# Side-chain changes in a minibinder designed against transaldolase

The target is an actinomycete transaldolase, or possibly one domain of it: MKLYADSAAVDAVLPLLRDGLVRGVTTNPSILARDGLGAADLPRLYDEFSAAGADEIFLQATGATRAALLADAQRIAAFGHRIVVKVPATQDGFRVAHELLQQDVRVLLTAVYSLAQATFAASLGVDYIAPYFGRLVDSGEDGLSKVANMTQVLSATRTRVLVASVRSPNAAATLALNGVSHITADVPVLLAMMVDPVTEQSAAEFERVAAAALPTA

The starting design is a 67-residue minibinder: GITLEEFEALTPAERYDFAVKLMPTNAEFTQTYNEVADELGEGDDTDDIILAAIRRFVALGNTELKP

The predicted pose of the binder on its target:
Amino acid sequence: MKLYADSAAVDAVLPLLRDGLVRGVTTNPSILARDGLGAADLPRLYDEFSAAGADEIFLQATGATRAALLADAQRIAAFGHRIVVKVPATQDGFRVAHELLQQDVRVLLTAVYSLAQATFAASLGVDYIAPYFGRLVDSGEDGLSKVANMTQVLSATRTRVLVASVRSPNAAATLALNGVSHITADVPVLLAMMVDPVTEQSAAEFERVAAAALPTA
Amino acid sequence: GITLEEFEALTPAERYDFAVKLMPTNAEFTQTYNEVADELGEGDDTDDIILAAIRRFVALGNTELKP
Repeated sequence: MKLYADSAAVDAVLPLLRDGLVRGVTTNPSILARDGLGAADLPRLYDEFSAAGADEIFLQATGATRAALLADAQRIAAFGHRIVVKVPATQDGFRVAHELLQQDVRVLLTAVYSLAQATFAASLGVDYIAPYFGRLVDSGEDGLSKVANMTQVLSATRTRVLVASVRSPNAAATLALNGVSHITADVPVLLAMMVDPVTEQSAAEFERVAAAALPTA
Repeated sequence: GITLEEFEALTPAERYDFAVKLMPTNAEFTQTYNEVADELGEGDDTDDIILAAIRRFVALGNTELKP
């Protein structure tokens, strides 16, 4: 199991990386915009996350044409060896992903919503696909069964499912129970995964018992 | 500390920063966040969950908010 921070809030993410709690960071244009950031900030974000110990840094390429999308993807790939380039699972995105793979660039196909898209991505040999679990659930689909089916189809391939849009600790745990090995979540979800009321109660009892055993207390 | 009205007047980015600073030192808030995240689920983004969690946390008696 690998956990990633789905955030561009540097002050919130760096402590998680420095403490070894997450393997890396994922962003997208919506996440960047939430923090008043854009594509011009990507080189600085790469450097900050890399310096904090991120193993993998997922940054999304943008472009209104195939040529613009490819050029932006190649620019992002050049930031350093920890890059995984994110590209949307559109017809142009699949073609750009193929070209990037021919250049030994690591690729994630994002916004994957169908088993057919997952199958095609695996055929290309991309490193990751990212289904948006919350979006699947919002559409009234059985999002858990769809993600589990993608995981099963990819199980004999090099392509991994990295599930995004994971809104709660329970959703993260349920995905893991169904064979998901890579999850990205916002910082509040990651922090909440470390807390349980029974644990808090037990830990308080342990401290009380330990304090009562001290000779001078 | 700040009131609920003051918290709601913050920008989404400011609310996010507040919540991330509160969670490591407040298990009650963190548990409240987890409960709300499970209940809301569909269509809601991080800011929607933060707002709902703070409202419930205040309704439980935590009227002065300190990160």

The site combines a largely nonpolar stretch of the target, including V187, P188, L191, A192, V195 and P197, with polar loop residues such as S7, R167, S168 and D186. The binder lays its second and third helices against this surface, while the following loop and the start of helix 4 add hydrogen bonds. All complexes described here are modeled, so both contacts and outcomes are predictions rather than measurements. Every change is made in the binder.

## 1. V20W and T46D

The mutant carrying V20W and T46D scores far below the starting design. Originally, binder V20 in helix 2 rests against target A12, V187 and P188, and binder T46 in helix 4 hydrogen-bonds to target D186. The mutant cannot be placed reliably on the target. Tryptophan may be too bulky and aspartate may repel target D186, but the two effects cannot be separated.

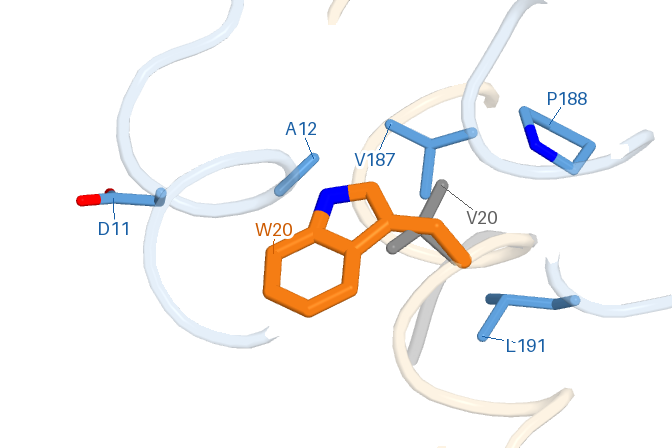
V20W is shown with the old side chain in gray, the new one in orange, and target residues including A12, V187 and P188 in blue. Only one of the repeated predictions is pictured each time, with dashes for its possible hydrogen bonds; some don't hold up in repeat predictions, and the text doesn't count them.

## 2. T30I

T30I alone scores far below the starting design. Both side chains at this helix 3 position touch target A192 and V195, and binder D38 gains a contact with target N170. Isoleucine replaces a hydroxyl with a larger hydrocarbon group, seemingly suited to these neighbors, and the contacts do not explain the drop.

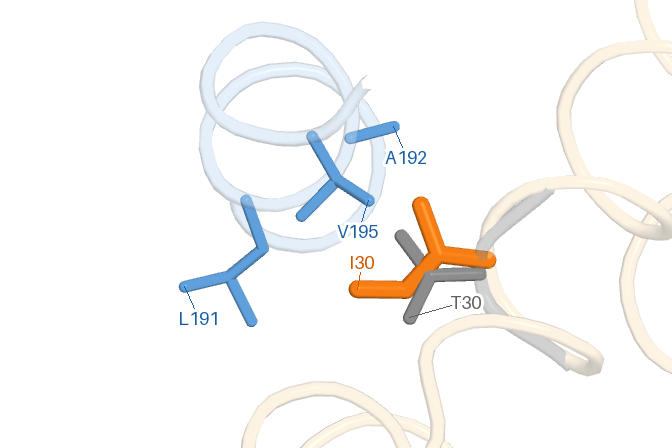
T30I is shown beside target L191, A192 and V195.

## 3. M23V, D38S and T46N

Together, M23V, D38S and T46N score far below the start. Valine, shorter than methionine, no longer reaches target P188, and serine loses the aspartate's hydrogen bond to target S168, although asparagine still bonds to target D186. Binder A27 and Q31 also lose touch with target E200 and P197. The cost may reflect this general loosening across two helices.

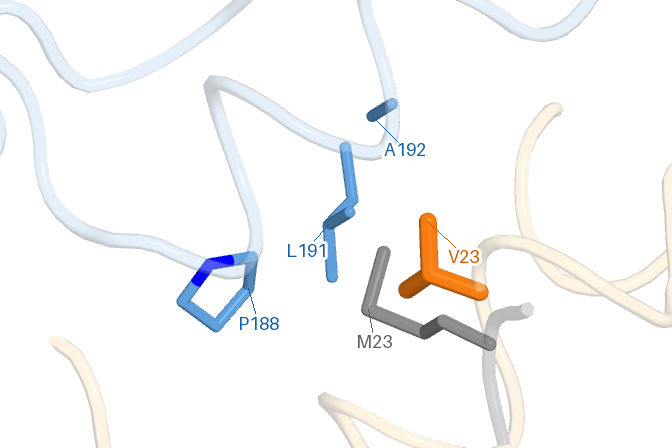
M23V appears with target P188, L191 and A192.

## 4. Q31N and D38L

With Q31N and D38L, both in helix 3, the mutant scores below the start. Asparagine keeps the contact with target P197. Leucine lies against target N170 but cannot supply the aspartate's hydrogen bond to target S168, a possible source of the loss. Nearby, the backbone hydrogen bond to target R167 passes from binder G41 to E42.

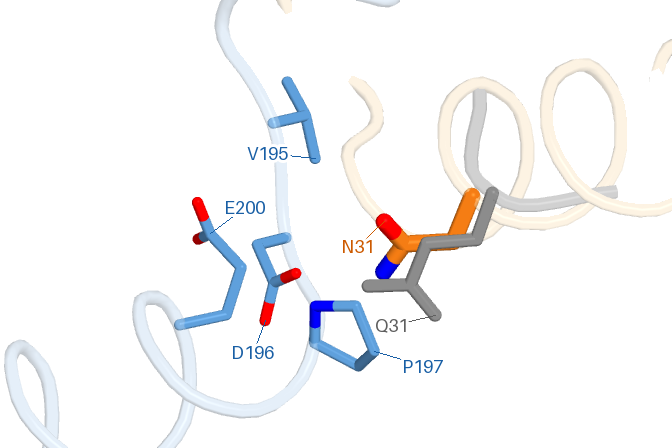
Q31N is drawn with target V195, D196, P197 and E200.

## 5. N34G

N34G scores above the start and becomes the best design so far. The asparagine in helix 3 leans on target P169, whereas glycine only grazes target P169 and A192. Binder D38 gains a hydrogen bond to the backbone of target N170, while binder M23 loses target A192 and binder G41 its bond to target R167. Removing the asparagine may let the helix settle more favorably.

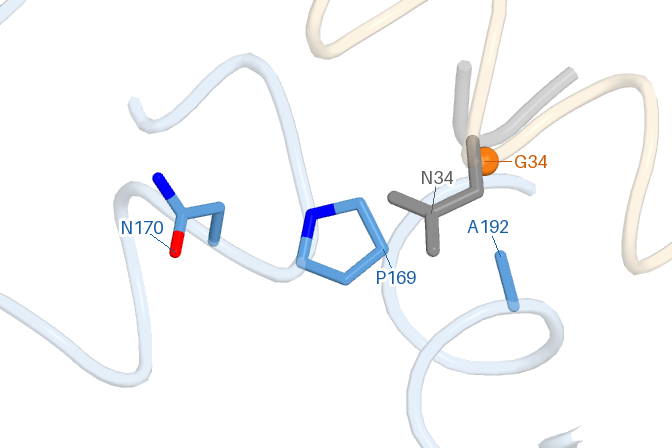
N34G is shown near target P169, N170 and A192.

## 6. V20R and Q31F

Adding V20R and Q31F gives a mutant that scores far below the N34G design. Arginine forms a salt bridge with target D11 but abandons target V187 and P188, while phenylalanine spreads over target V195, D196 and P197. Hydrogen bonds from binder Y16 to target S7 and from binder T46 to target D186 disappear. Plausibly, a long charged residue at position 20 displaces helix 2, outweighing the new contacts.

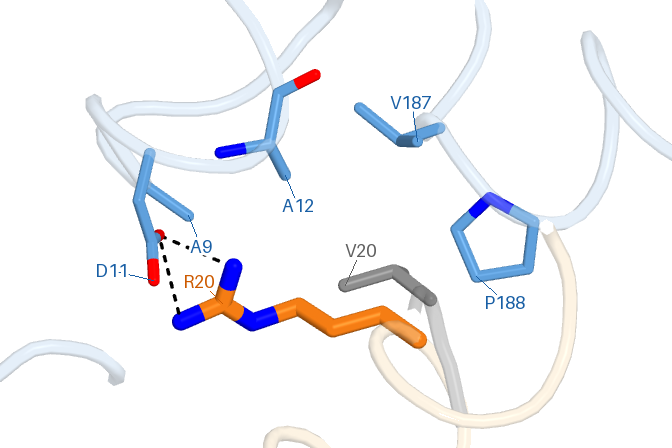
V20R appears among target A9, D11, A12, V187 and P188.

## 7. V20L, A37E and G43S

The combination of V20L, A37E and G43S scores far below the best design so far. No dependable binding arrangement emerges, so explanations rest on the old contacts. Leucine may fit poorly where valine meets target A12, V187 and P188, glutamate may crowd target S168, and serine may restrict the loop where glycine's backbone bonds to target R167.

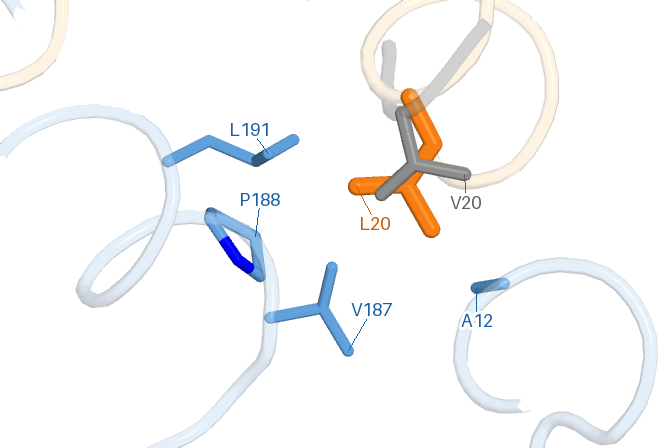
V20L is drawn beside target A12, V187, P188 and L191.

## 8. A13K, P24F and D44A

A mutant with A13K, P24F and D44A scores above the N34G design, and all three changes are carried forward. In helix 2, lysine replaces a scarcely engaged alanine and forms a salt bridge with target D35. Proline has no lasting contact, whereas phenylalanine reaches a nonpolar patch of target P15, L16 and L191. Binder loop position 44 only brushes target R167 either way. The new charge pair and added hydrophobic burial are likely contributors, though neither is tested alone.

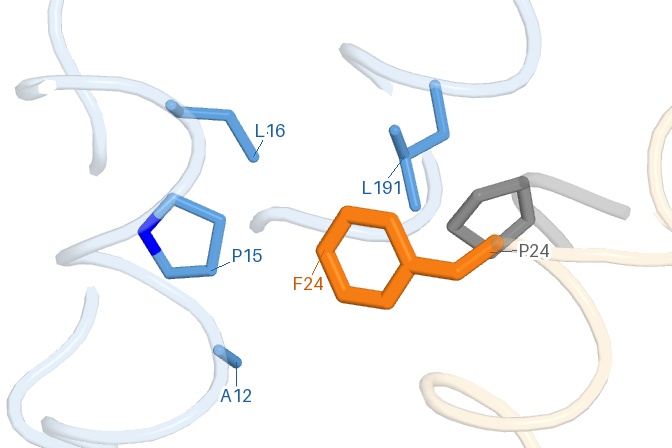
P24F is shown with target A12, P15, L16 and L191.

## 9. E42D

E42D scores about level with the best design so far and is not kept. The loop glutamate touches target F133, V137, R167 and A171 and hydrogen-bonds to target R167 and S168. The shorter aspartate retains only the contact with target V137 and the bond from its own backbone to target R167, suggesting that the extra reach adds little.

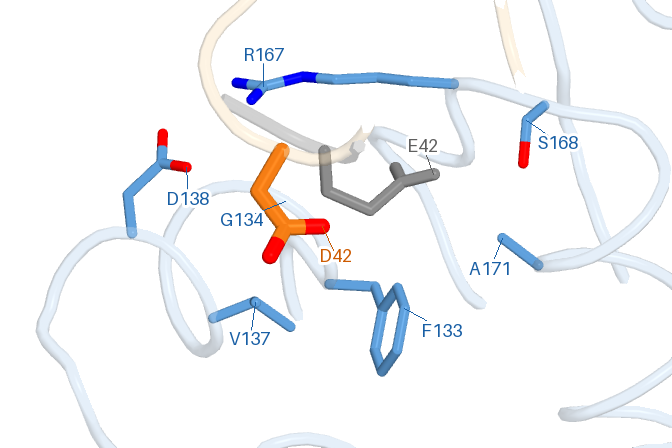
E42D appears with target residues including F133, V137, R167 and S168.

## 10. T30Y and A44E

Paired, T30Y and A44E score far below the best design so far. Threonine nestles against target L191, A192 and V195, of which tyrosine retains only V195. Glutamate, like alanine, hardly meets target R167. The aromatic ring is probably too large here, a reading consistent with the result for T30I.

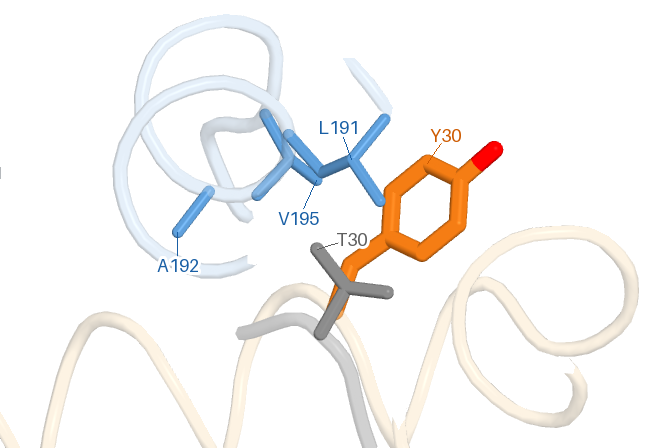
T30Y is drawn against target L191, A192 and V195.

## 11. Y16D and Q31D

Introducing Y16D and Q31D puts the score far below that of the best design so far. The helix 2 tyrosine covers target A9, D186 and P188 and hydrogen-bonds to that aspartate. Its replacement gives up these contacts and brings a negative charge near target D186, which also loses its bond to binder T46. Binder D31 still touches target P197, so position 16 seems the likelier cause.

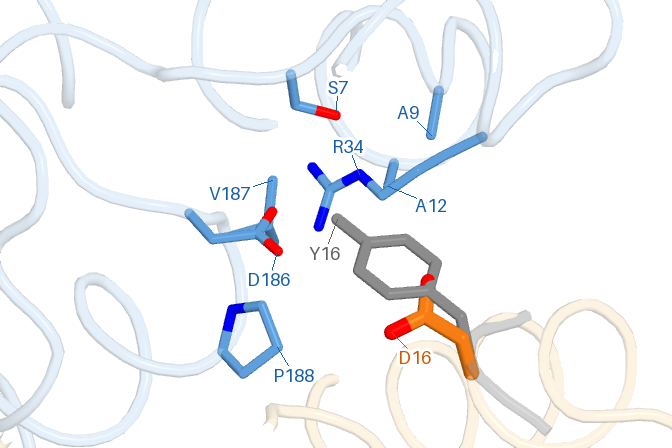
Y16D is shown with target residues including S7, A9, D186 and P188.

## 12. G34K and G43E

G34K with G43E scores about the same as the best design so far, and neither is retained. Lysine lies along target P169 and A192 and bonds to the backbone of target V195, while binder position 43 stays peripheral. Binder T30, however, loses target L191 and A192, and binder D38 its bond to target S168. Gains and losses may cancel, and glycine is apparently not required at position 34.

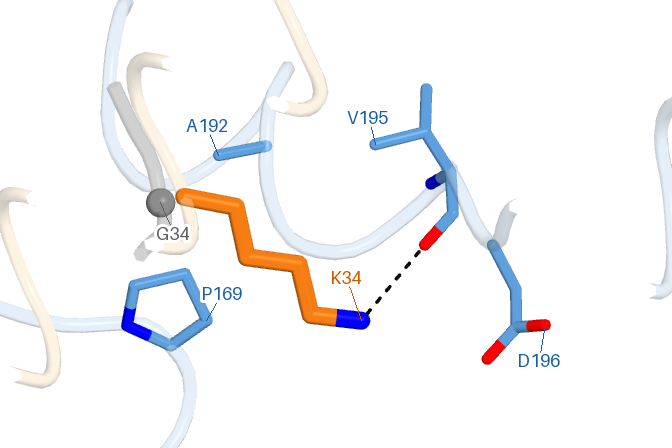
G34K appears beside target P169, A192, V195 and D196.

## 13. Q31I and I49T

The mutant with Q31I and I49T scores above the best design so far and replaces it. Glutamine touches only target P197, whereas isoleucine extends across target V195, D196 and P197. In helix 4, position 49 goes from glancing contact with target R167 to none that persists. Fuller nonpolar packing at position 31 is a reasonable explanation, although I49T could also contribute.

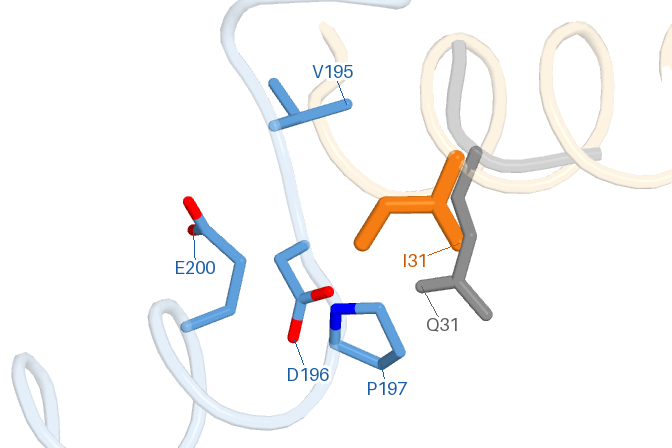
Q31I is drawn with target V195, D196, P197 and E200.

## 14. A37L

On its own, A37L scores far below the best design so far. Leucine contacts target S168 as alanine does, but neighboring binder D38 loses its hydrogen bonds to target S168 and the N170 backbone, and binder Y16 loses its bond to target S7. The larger side chain probably props helix 3 away from the target.

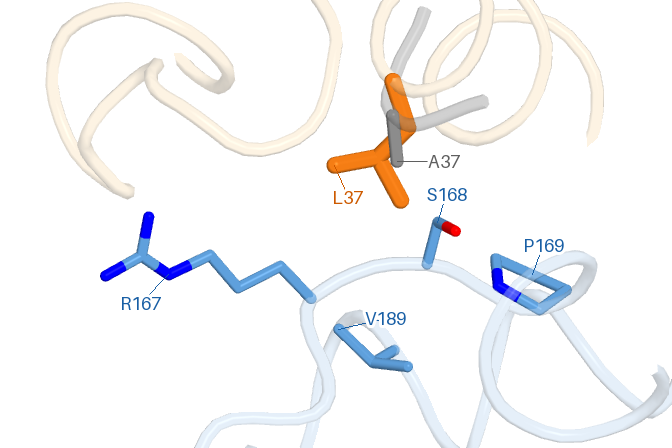
A37L is shown near target R167, S168, P169 and V189.

## 15. A27R and Y33W

A27R and Y33W leave the score essentially unchanged and are not carried forward. Arginine turns a simple contact with target E200 into a salt bridge, and tryptophan reaches beyond target P188 to V189 and A192. Losses elsewhere may offset these helix 3 gains: binder Y16, V20 and I31 lose their links to target S7, A12 and D196, respectively, and binder D17 approaches the like-charged target D35.

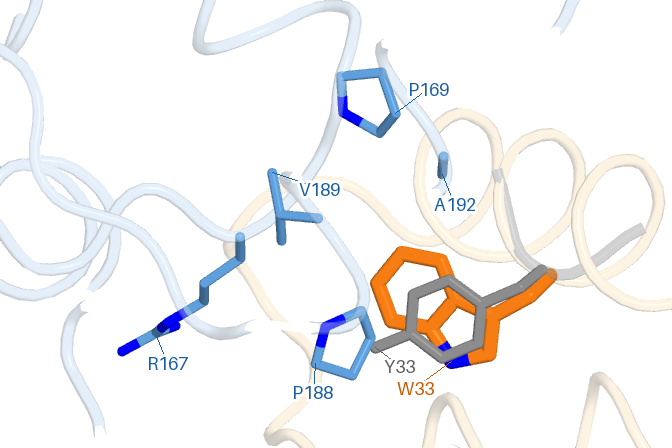
Y33W appears with target residues including P188, V189 and A192.

## 16. Y16W, M23E and T46N

The triple mutant Y16W, M23E and T46N scores far below the best design so far. Its position on the target is uncertain. Tryptophan lacks the tyrosine hydroxyl suited to bonding with target S7 and D186, and glutamate puts a charge where methionine meets nonpolar target P188 and L191. Either could be costly, and replacing the threonine beside target D186 may add to the effect.

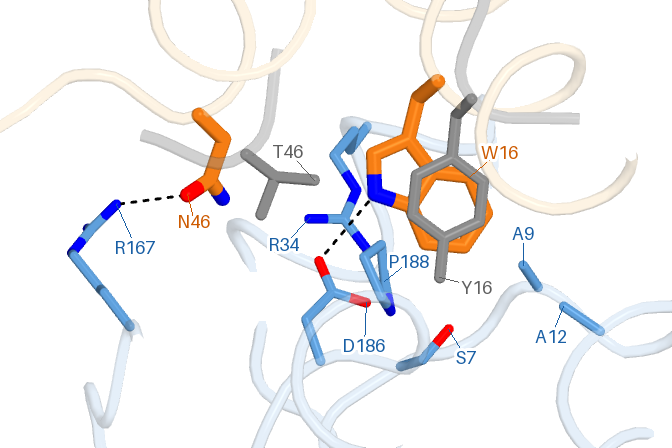
Y16W and T46N are drawn with target residues including S7, A9, D186 and P188.

## 17. T46M

T46M scores on a par with the best design so far, which keeps its threonine. Methionine exchanges the hydrogen bond to target D186 for packing against target D186 and P188, and binder E42 loses contact with target G134. The bond therefore appears dispensable, at least when packing takes its place.

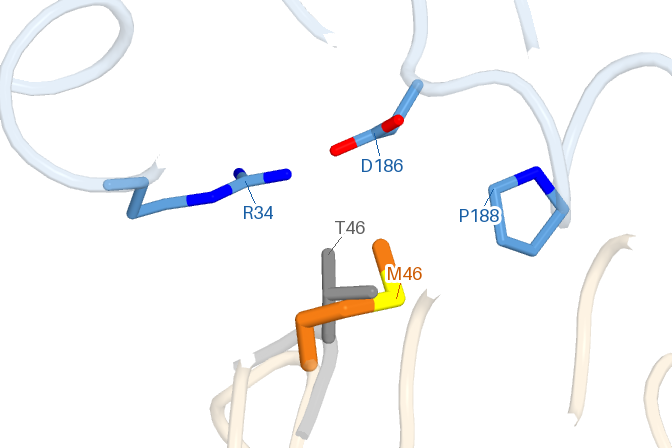
T46M is shown beside target R34, D186 and P188.

## 18. I31V and Y33N

With I31V and Y33N, the mutant scores below the best design so far. Valine keeps target V195 and P197 but loses D196, and asparagine only skims target P188, where tyrosine rests. Binder T30 also loses target A192, and binder D38 its bond to target S168. Two smaller side chains probably leave helix 3 less well supported.

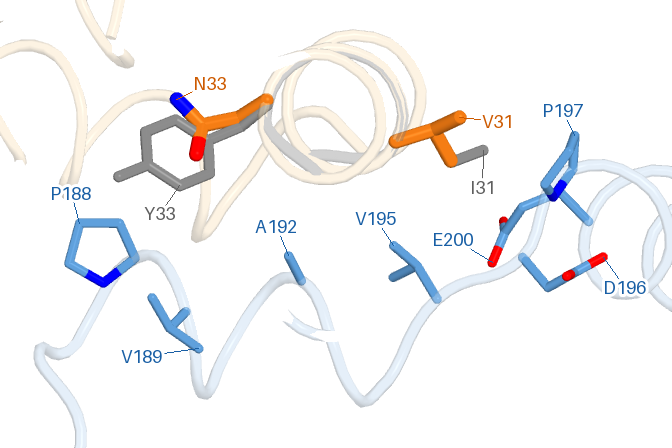
I31V and Y33N appear with target residues including P188, V195, D196 and P197.

## The final design and what the target favors

The best design overall is mutant 13, which carries A13K, P24F, Q31I, N34G, D44A and I49T. It scores far above the start, and its interface is predicted with confidence.

Its sequence is: GITLEEFEALTPKERYDFAVKLMFTNAEFTITYGEVADELGEGADTDDTILAAIRRFVALGNTELKP

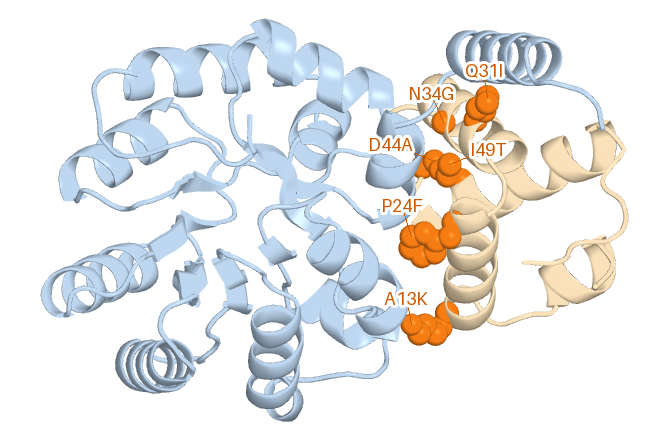
The final complex is shown with the target in pale blue, the binder in pale orange and side chains that differ from the start as orange spheres.

The predictions favor an interface carried by binder helices 2 and 3. In helix 2, they favor tyrosine at 16 to bond with target D186, a compact valine at 20 and methionine at 23 against target P188. Lysine at 13 near target D35 and phenylalanine at 24 on target P15, L16 and L191 are favored as part of a joint change. In helix 3, the preferred pattern is threonine at 30, isoleucine at 31, an aromatic ring at 33, alanine at 37 and a hydrogen-bonding aspartate at 38, though only positions 30 and 37 among these are tested singly. Glycine is preferred to asparagine at 34, while binder positions 42 and 46 tolerate aspartate and methionine, respectively.

The predictions disfavor added bulk at binder positions 30 and 37 and, less certainly, at 20. They also suggest avoiding acidic residues beside target D186 and charges against target P188 and L191. Additional contacts appear most useful when they leave the existing fit of both helices largely intact.